Interviewer: The target is Stage 0 sporulation protein A homolog, from Bacillota.

Target sequence: MAGEQLDVLIVDDQAGVRFLLEIVVKEAGHRVHTAQNGLEAIEFAQSKRPDLIFMDVRMPLIGGLEALGEIKATNSMVQIIIMTAYGSEKTVSEAMKKGAYCCIAKPFDVNEIKELLDKFVYWRSHLAETAAGGY

Starting nanobody: EVQLVESGGGVVQPGGSLRLSCAASGFSFSDYTMSWVRQAPGKGPEWVSSIYRSGYILLYADSVKGRFTISRDNSKNTLYLQMNSLRPEDTALYYCAKESKKQKGALDYSSQGTLVTVSS

A model of the two together, with the target as the first chain:
């Protein structure tokens, strides 16, 4: 196990997206968990406290923006990446106001997801040392 | 030669909006993550926002989340920053910056910038 191994939850009702991201996250050296809707995501976050969640906006029952708000309200340490089919200014603005770490538009580039994960790990260990911030 | 030319700054009242542009040339714009950095009077540089090469991964500093939107048009080699709900503390010189491939986390940016003044 690498010293910077994360627990990552992937939340999307589309099995293909979950499978693709599961492969990407595992190849980056992290533990992966999956959920199919916002309710499962909330329950998982309450019991397991993942480091990072990838969460789709549109899902049956409880959507990603509602789940984002609930999870951040109960565990501010969990970082949440919102995934959306098109990153409208309104959707991105609402996600950011609710405390999302960042937004990703679909379809996404696998290599960019790998870069995001690498930078996330890097900046967690170096955040106090620089004013430049994350990207 | 790498060139980044910012525009769109000005004077605006609190609550107002501005849209910044950054015209890029001298490098393969679509191959680089691009960022906005600002420097308020008497302060050091502060990272504002970044957008990955594809335009699909967007990151923001906590101080601007929900108010600013970064975007890019790779066909026009142009980076944008839509700034809404502006506050006096957003007053700064705004620079666009290119990701440095030499060092993780390093940014290359112009010395000019575009000035944004938010005053009542």
């Amino acid at each position: 196990m690498a010293g910077e191994q994360l627990d990552v939850l992937i939340v999307d009702d589309q099995a293909g997206v979950r499978f693709l991201l599961e492969i990407v996250v595992k190849e980056a050296g992290h533990r992966v968990h999956t959920a199919q809707n916002g309710l499962e995501a909330i329950e998982f976050a309450q019991s397991k406290r993942p480091d990072l969640i990838f969460m789709d906006v549109r899902m049956p029952l409880i959507g990603g923006l509602e789940a984002l708000g609930e999870i951040k309200a109960t565990n501010s340490m969990v970082q949440i990446i919102i995934m959306t089919a098109y990153g409208s200014e309104k959707t991105v603005s609402e996600a950011m106001k609710k405390g999302a770490y960042c937004c990703i538009a679909k379809p996404f580039d696998v290599n960019e997801i790998k870069e995001l994960l690498d930078k996330f790990v890097y900046w967690r260990s170096h955040l106090a040392e620089t004013a430049a911030g994350g990207y | 030669e790498v060139q980044l030319v910012e525009s769109g700054g000005g004077v605006v009242q609190p609550g107002g909006s501005l849209r910044l542009s950054c015209a890029a040339s001298g490098f393969s714009f679509s191959d680089y993550t691009m960022s906005w950095v600002r420097q308020a009077p008497g302060k050091g540089p502060e990272w504002v926002s970044s957008i990955y090469r594809s335009g699909y991964i967007l990151l923001y500093a906590d101080s601007v989340k929900g108010r600013f939107t970064i975007s890019r048009d790779n066909s026009k080699n142009t980076l944008y920053l839509q700034m809404n709900s502006l506050r006096p503390e957003d007053t700064a010189l705004y620079y666009c910056a290119k990701e440095s491939k030499k060092q993780k986390g390093a940014l290359d940016y112009s010395s000019q910038g575009t000035l944004v003044t938010v005053s009542s």

Designer: The structures and binding effects here, however plausible, are predictions rather than measurements.

Interviewer: The first candidate is Ser35→Phe + Ser54→Tyr. Binder Ser35 grazes target Tyr135, while binder Ser54 hydrogen-bonds to target Glu112 through both backbone and side chain. Is this an upgrade?

Designer: No, a large predicted downgrade, with no reliable binding pose. Tyrosine may not fit where serine bonds to the glutamate, but either bulky swap could be responsible. The starting design remains our baseline.

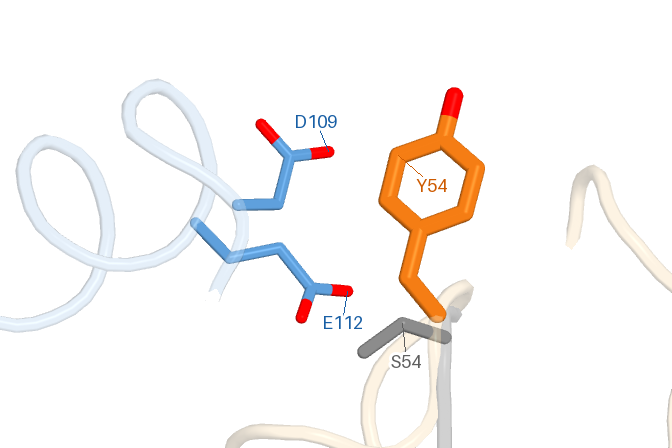
Ser54→Tyr is shown near target Asp109 and Glu112, with the old side chain gray, the new one orange and target residues blue. Throughout, dashed lines are the polar contacts of just the one model drawn; only those that persist from model to model count as bonds in the text.

Interviewer: Binder Arg53 forms salt bridges with target Glu112 and Glu115, and its backbone bonds to the former. Binder Ala106 has no steady contact. What does Arg53→Asn + Ala106→Leu do to affinity?

Designer: It sharply reduces predicted affinity, and no convincing complex emerges. Asparagine gives up the positive charge, but I can't separate that from the leucine's effect.

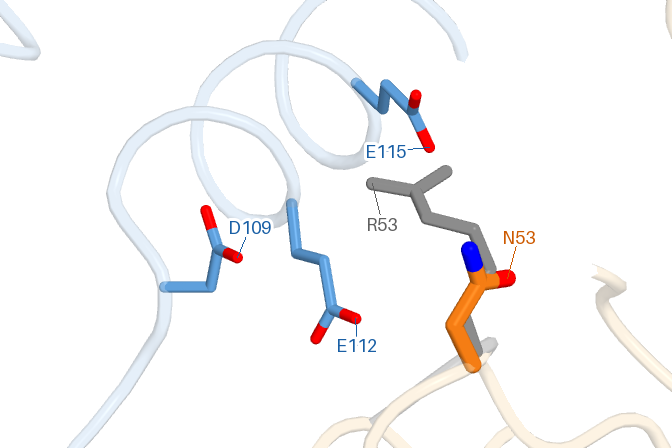
Arg53→Asn is shown with target Asp109, Glu112 and Glu115.

Interviewer: Binder Ser50 rests against target Tyr135, and binder Tyr52 against target Glu112 and Leu116. Is binding up, down or flat after Ser50→Glu + Tyr52→Arg?

Designer: Far down in the prediction, with the binder's placement uncertain. Burying new charges at these packing positions may be costly.

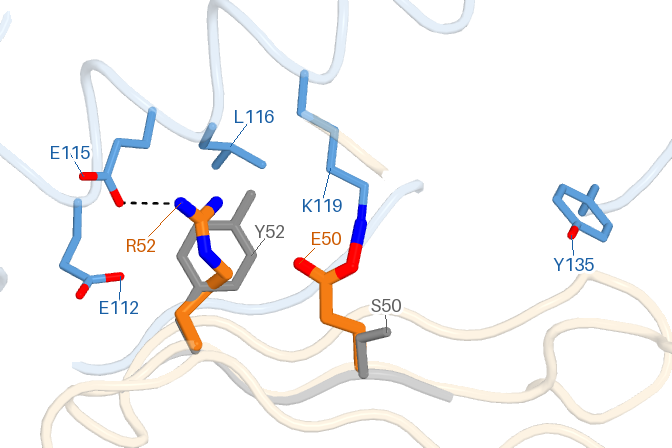
Ser50→Glu + Tyr52→Arg is shown with target Glu112, Glu115, Leu116, Lys119 and Tyr135.

Interviewer: Binder Tyr56 lies against target Ala105 and Pro107, bonding backbone to backbone with the alanine. Is the Tyr56→Arg candidate stronger or weaker than the baseline?

Designer: Stronger, as modelled, so it becomes the baseline. Arginine keeps those contacts and adds hydrogen bonds to the backbone of target Lys106 and Pro107. Its long, flexible side chain ends in hydrogen-bond donors suited to exposed carbonyls, which plausibly explains the gain.

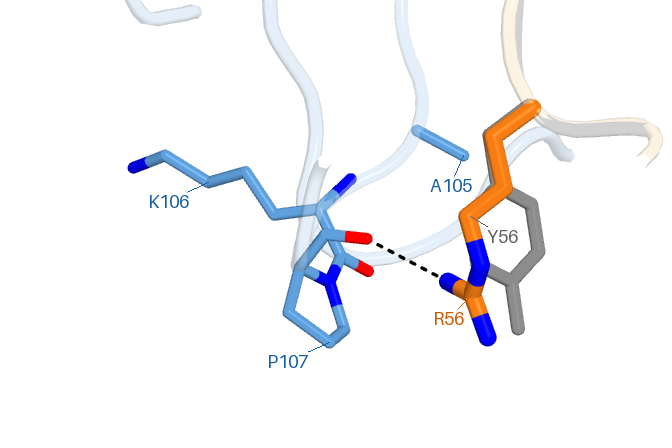
Tyr56→Arg is shown with target Ala105, Lys106 and Pro107.

Interviewer: Binder Arg56 now holds that stretch, and binder Leu59 sits against target Tyr101 and Cys102. How would binding shift with Arg56→Leu + Leu59→Trp?

Designer: It is predicted to weaken greatly, leaving no dependable pose. Leucine cannot make arginine's side-chain hydrogen bonds, and tryptophan may crowd its neighbours. This pair alone doesn't tell us which matters.

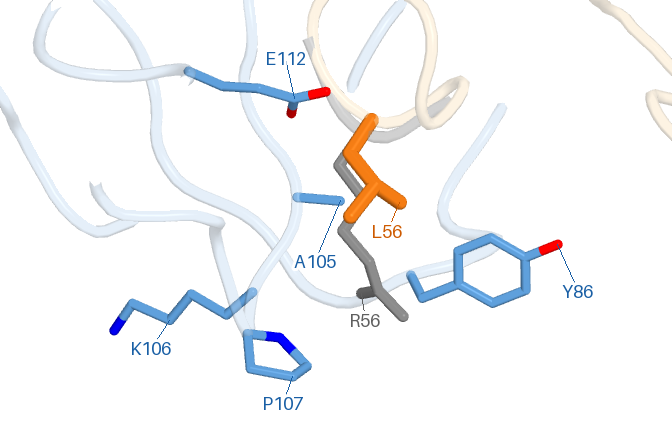
Arg56→Leu is shown with target Tyr86, Ala105, Lys106, Pro107 and Glu112.

Interviewer: Arg56→His + Gly105→Ser replaces the same arginine, plus a binder glycine that only brushes target Trp123 and Tyr135. Is that an upgrade?

Designer: More of a predicted sidegrade, so the baseline stays. Histidine packs against target Ala105 and Pro107 and bonds to their backbones. Serine meets target Tyr122, Trp123 and Tyr135, hydrogen-bonding to the tryptophan. Histidine may substitute adequately, or serine may offset a loss.

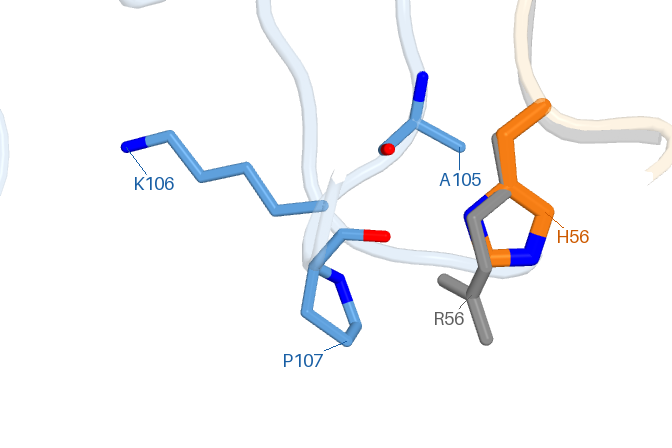
Arg56→His is shown with target Ala105, Lys106 and Pro107.

Interviewer: Binder Glu99 forms a salt bridge with target Lys119, near the like charge of target Glu115. Binder Leu107 leans on target Tyr135. What does Glu99→Asp + Leu107→Ile do to affinity?

Designer: It reduces computed affinity. Aspartate keeps the salt bridge, while isoleucine has no lasting target contact. The shorter acid or the altered branching could be responsible, since even conservative swaps change geometry.

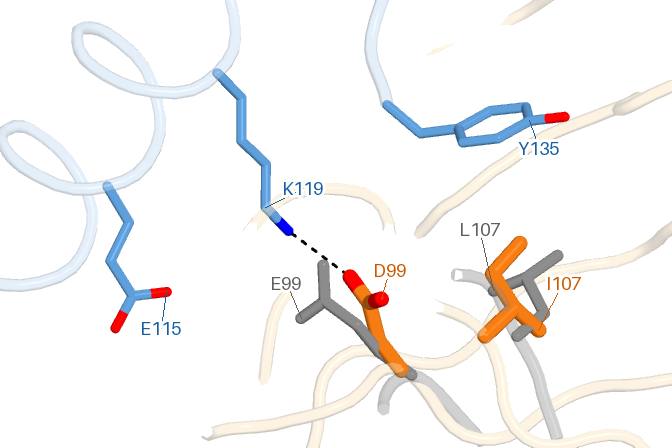
Glu99→Asp + Leu107→Ile is shown with target Glu115, Lys119 and Tyr135.

Interviewer: Binder Lys104 rests on target Tyr122. Up, down or flat after Lys104→Arg?

Designer: Predicted binding is flat, and lysine stays. Arginine rests on the same tyrosine, so one long, positive side chain seems to serve as well as the other.

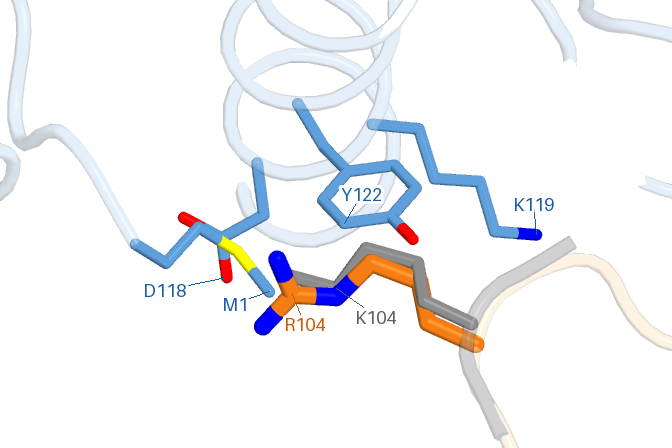
Lys104→Arg is shown with target Met1, Asp118, Lys119 and Tyr122.

Interviewer: Binder Ile57 nestles against target Ile104, Glu112 and Leu116. Is the Ile57→Ser candidate stronger or weaker than the baseline?

Designer: Much weaker by prediction, with no trustworthy bound arrangement. This swap stands alone, so the position clearly matters. Small, polar serine probably cannot cover the hydrophobic patch formed by the target's isoleucine and leucine.

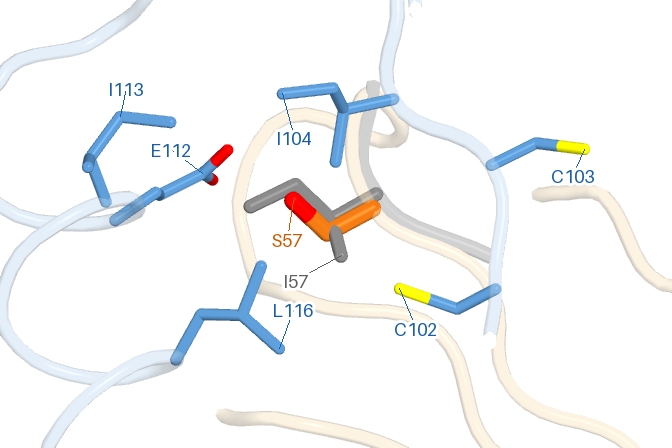
Ile57→Ser is shown with target residues including Ile104, Glu112 and Leu116.

Interviewer: Beside that binder isoleucine, binder Tyr52 contacts target Glu112, Glu115 and Leu116. How would binding shift with Tyr52→Phe + Ile57→Gln?

Designer: It is expected to weaken severely, and the pose is unresolved. Another polar replacement for binder Ile57 is a likely cause, though removing the tyrosine's hydroxyl could also contribute.

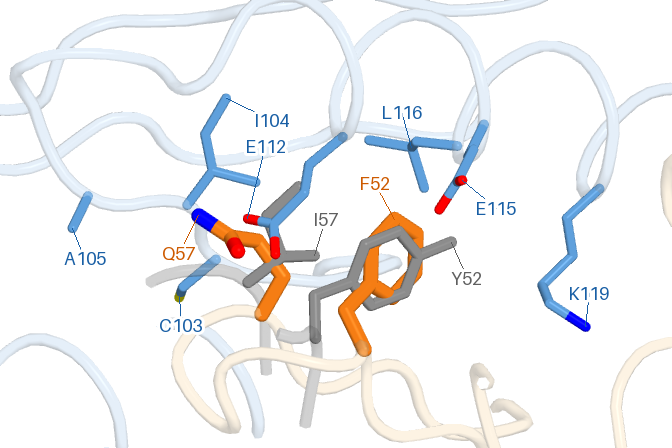
Tyr52→Phe + Ile57→Gln is shown with target residues including Ile104, Glu112, Glu115 and Leu116.

Interviewer: In the baseline, binder Arg53 has a salt bridge to target Glu115 and a backbone bond to target Glu112. Binder Lys104 still touches target Tyr122. Is Arg53→Gly + Lys104→Pro an upgrade?

Designer: No, it is modelled as a sidegrade and isn't kept. Glycine loses the salt bridge but retains the backbone bond, and proline contacts target Met1 and Tyr122. The charge looks dispensable here, so its loss alone may not explain the earlier asparagine candidate.

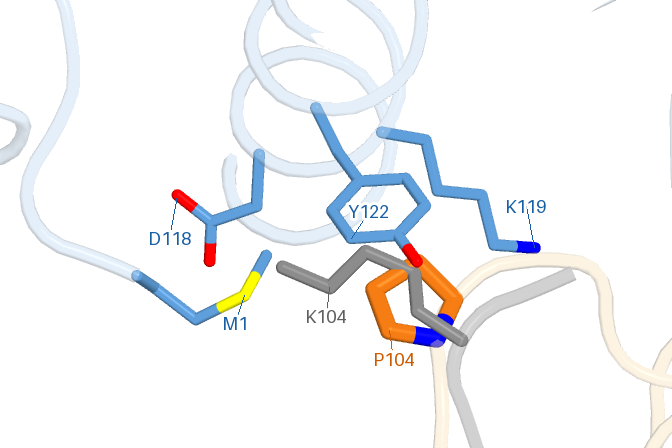
Lys104→Pro is shown with target Met1, Asp118, Lys119 and Tyr122.

Interviewer: Arg56→Leu + Lys104→Ile replaces the arginine along target Ala105 to Pro107 and the lysine on target Tyr122. What does it do to affinity?

Designer: It leaves predicted affinity about the same, and the baseline holds. Leucine keeps only the packing and backbone bond with target Ala105, while isoleucine lies on target Tyr122. Arginine's extra bonds are apparently not essential in this pairing. That casts suspicion on Leu59→Trp in the earlier leucine candidate, without isolating it.

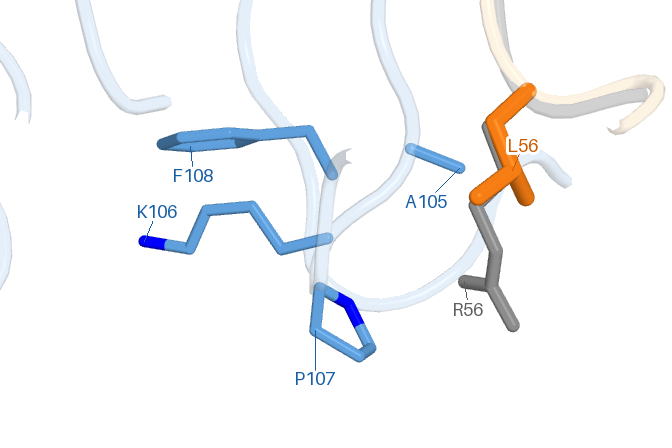
Arg56→Leu is shown with target Ala105, Lys106, Pro107 and Phe108.

Interviewer: Arg56→Trp changes only that arginine, with its bonds to the target backbone. Up, down or flat?

Designer: Predicted binding goes far down. Tryptophan touches target Ala105 but loses the hydrogen bonds, even the backbone pairing. Elsewhere, binder Thr69 loses its hydrogen bond to target Glu89, suggesting that the bulky ring pushes the binder out of position.

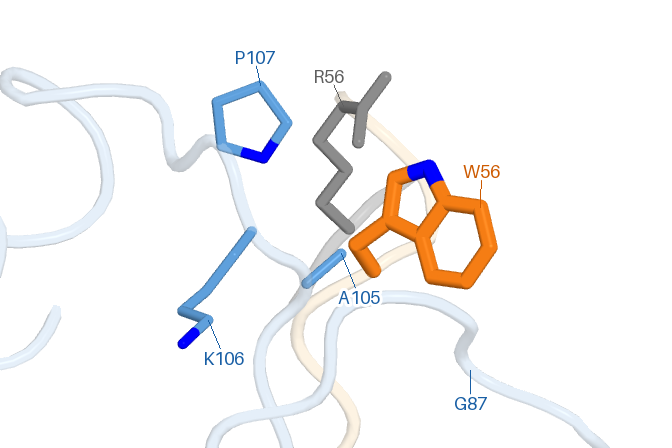
Arg56→Trp is shown with target Gly87, Ala105, Lys106 and Pro107.

Interviewer: Binder Lys104 and Leu107 contact target Tyr122 and Tyr135, respectively. Is the Lys104→Tyr + Leu107→Tyr candidate stronger or weaker?

Designer: Stronger in the prediction, and both swaps join the baseline. Binder Tyr104 spreads across target Asp118, Lys119 and Tyr122, while binder Tyr107 only skims target Tyr135. A broad ring covering more of the target helix is a plausible reason, but neither swap can take the credit alone.

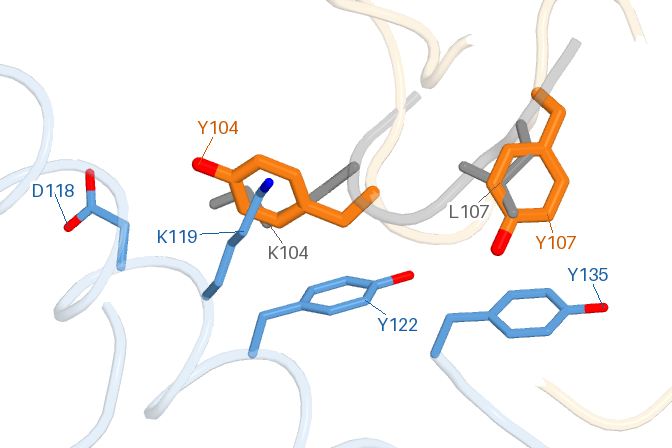
Lys104→Tyr + Leu107→Tyr is shown with target Asp118, Lys119, Tyr122 and Tyr135.

Interviewer: Binder Tyr52 still lies across target Glu112, Glu115 and Leu116. How would binding shift with Tyr52→Ala?

Designer: It is predicted to weaken dramatically. Alanine retains only a glancing contact with target Glu112. Its methyl group probably leaves a gap where the ring covers the helix.

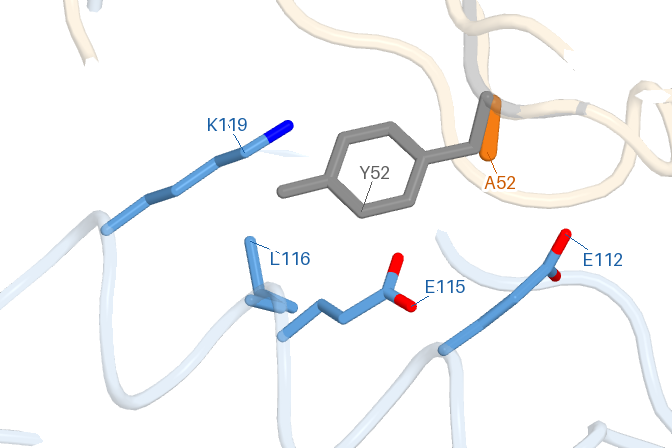
Tyr52→Ala is shown with target Glu112, Glu115, Leu116 and Lys119.

Interviewer: Binder Leu58 presses against target Val92 and pairs its backbone with target Cys103. Is Leu58→Asp an upgrade?

Designer: No, a large computed downgrade. The backbone bond survives, but the valine contact disappears. Strand pairing seems insufficient when a hydrophobic side chain gives way to a charged one that prefers water.

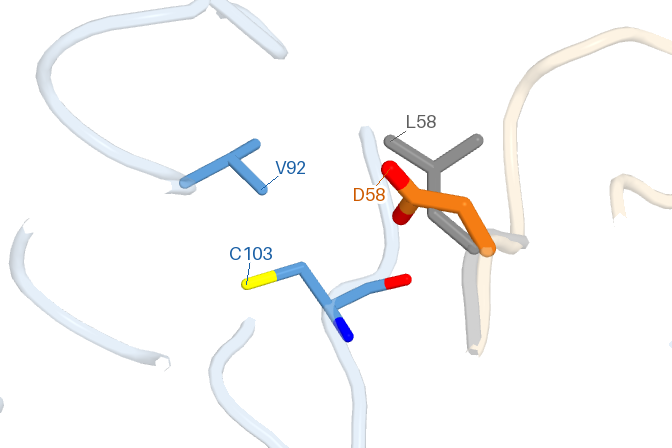
Leu58→Asp is shown with target Val92 and Cys103.

Interviewer: Binder Arg56 still bonds to the backbone of target Ala105, Lys106 and Pro107. What does Arg56→Asp do to affinity?

Designer: It greatly reduces modelled affinity. Of those contacts, only the backbone bond to target Ala105 remains, and aspartate puts a negative charge near target Glu112. Repulsion probably compounds the lost packing, since the neutral leucine can be tolerated here.

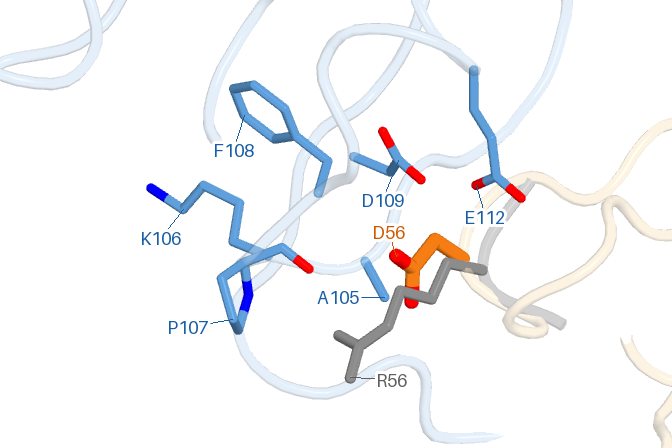
Arg56→Asp is shown with target residues including Ala105, Pro107, Asp109 and Glu112.

Interviewer: Which design comes out best overall?

Designer: The one carrying Tyr56→Arg + Lys104→Tyr + Leu107→Tyr. It is predicted to bind far better than the start, with a confidently modelled interface.

Final sequence: EVQLVESGGGVVQPGGSLRLSCAASGFSFSDYTMSWVRQAPGKGPEWVSSIYRSGRILLYADSVKGRFTISRDNSKNTLYLQMNSLRPEDTALYYCAKESKKQYGAYDYSSQGTLVTVSS

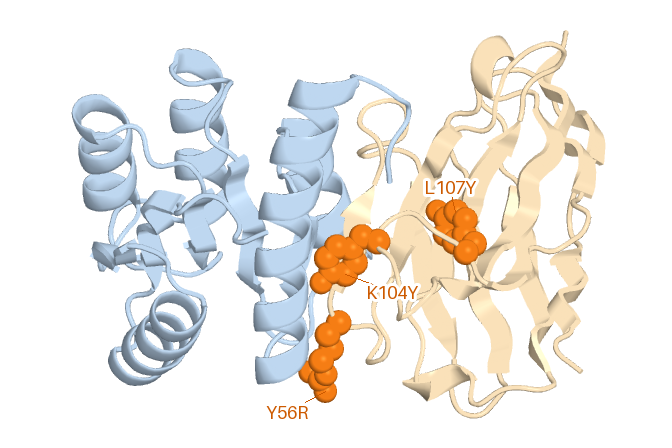
The final complex is shown with the target pale blue, the binder pale orange and the side chains changed by Tyr56→Arg + Lys104→Tyr + Leu107→Tyr as orange spheres.

Interviewer: What does this target want from a binder?

Designer: The predictions favor backbone pairing supported by hydrophobic packing. Binder positions 56 and 58 pair with the target strand at Ala105 and Cys103. Around them, binder Ile57 covers target Ile104 and Leu116, binder Leu58 meets target Val92, and the ring of binder Tyr52 lies on the helix. Small or polar replacements at those packing positions fare very poorly.

At binder position 56, the predictions favor arginine reaching the target backbone. Histidine and leucine hold level in particular pairings, while tryptophan and aspartate are best avoided. Binder position 104 accepts varied side chains against target Tyr122, and does best as tyrosine together with tyrosine at binder position 107.

The favored design also keeps binder Ser54 bonded to target Glu112, binder Leu59 against target Tyr101 and Cys102, and binder Glu99 paired with target Lys119, although the evidence for those comes only from combined swaps. The clearest things to avoid are stripping away the packing at binder positions 52, 57 and 58, and placing an oversized ring or a negative charge at 56.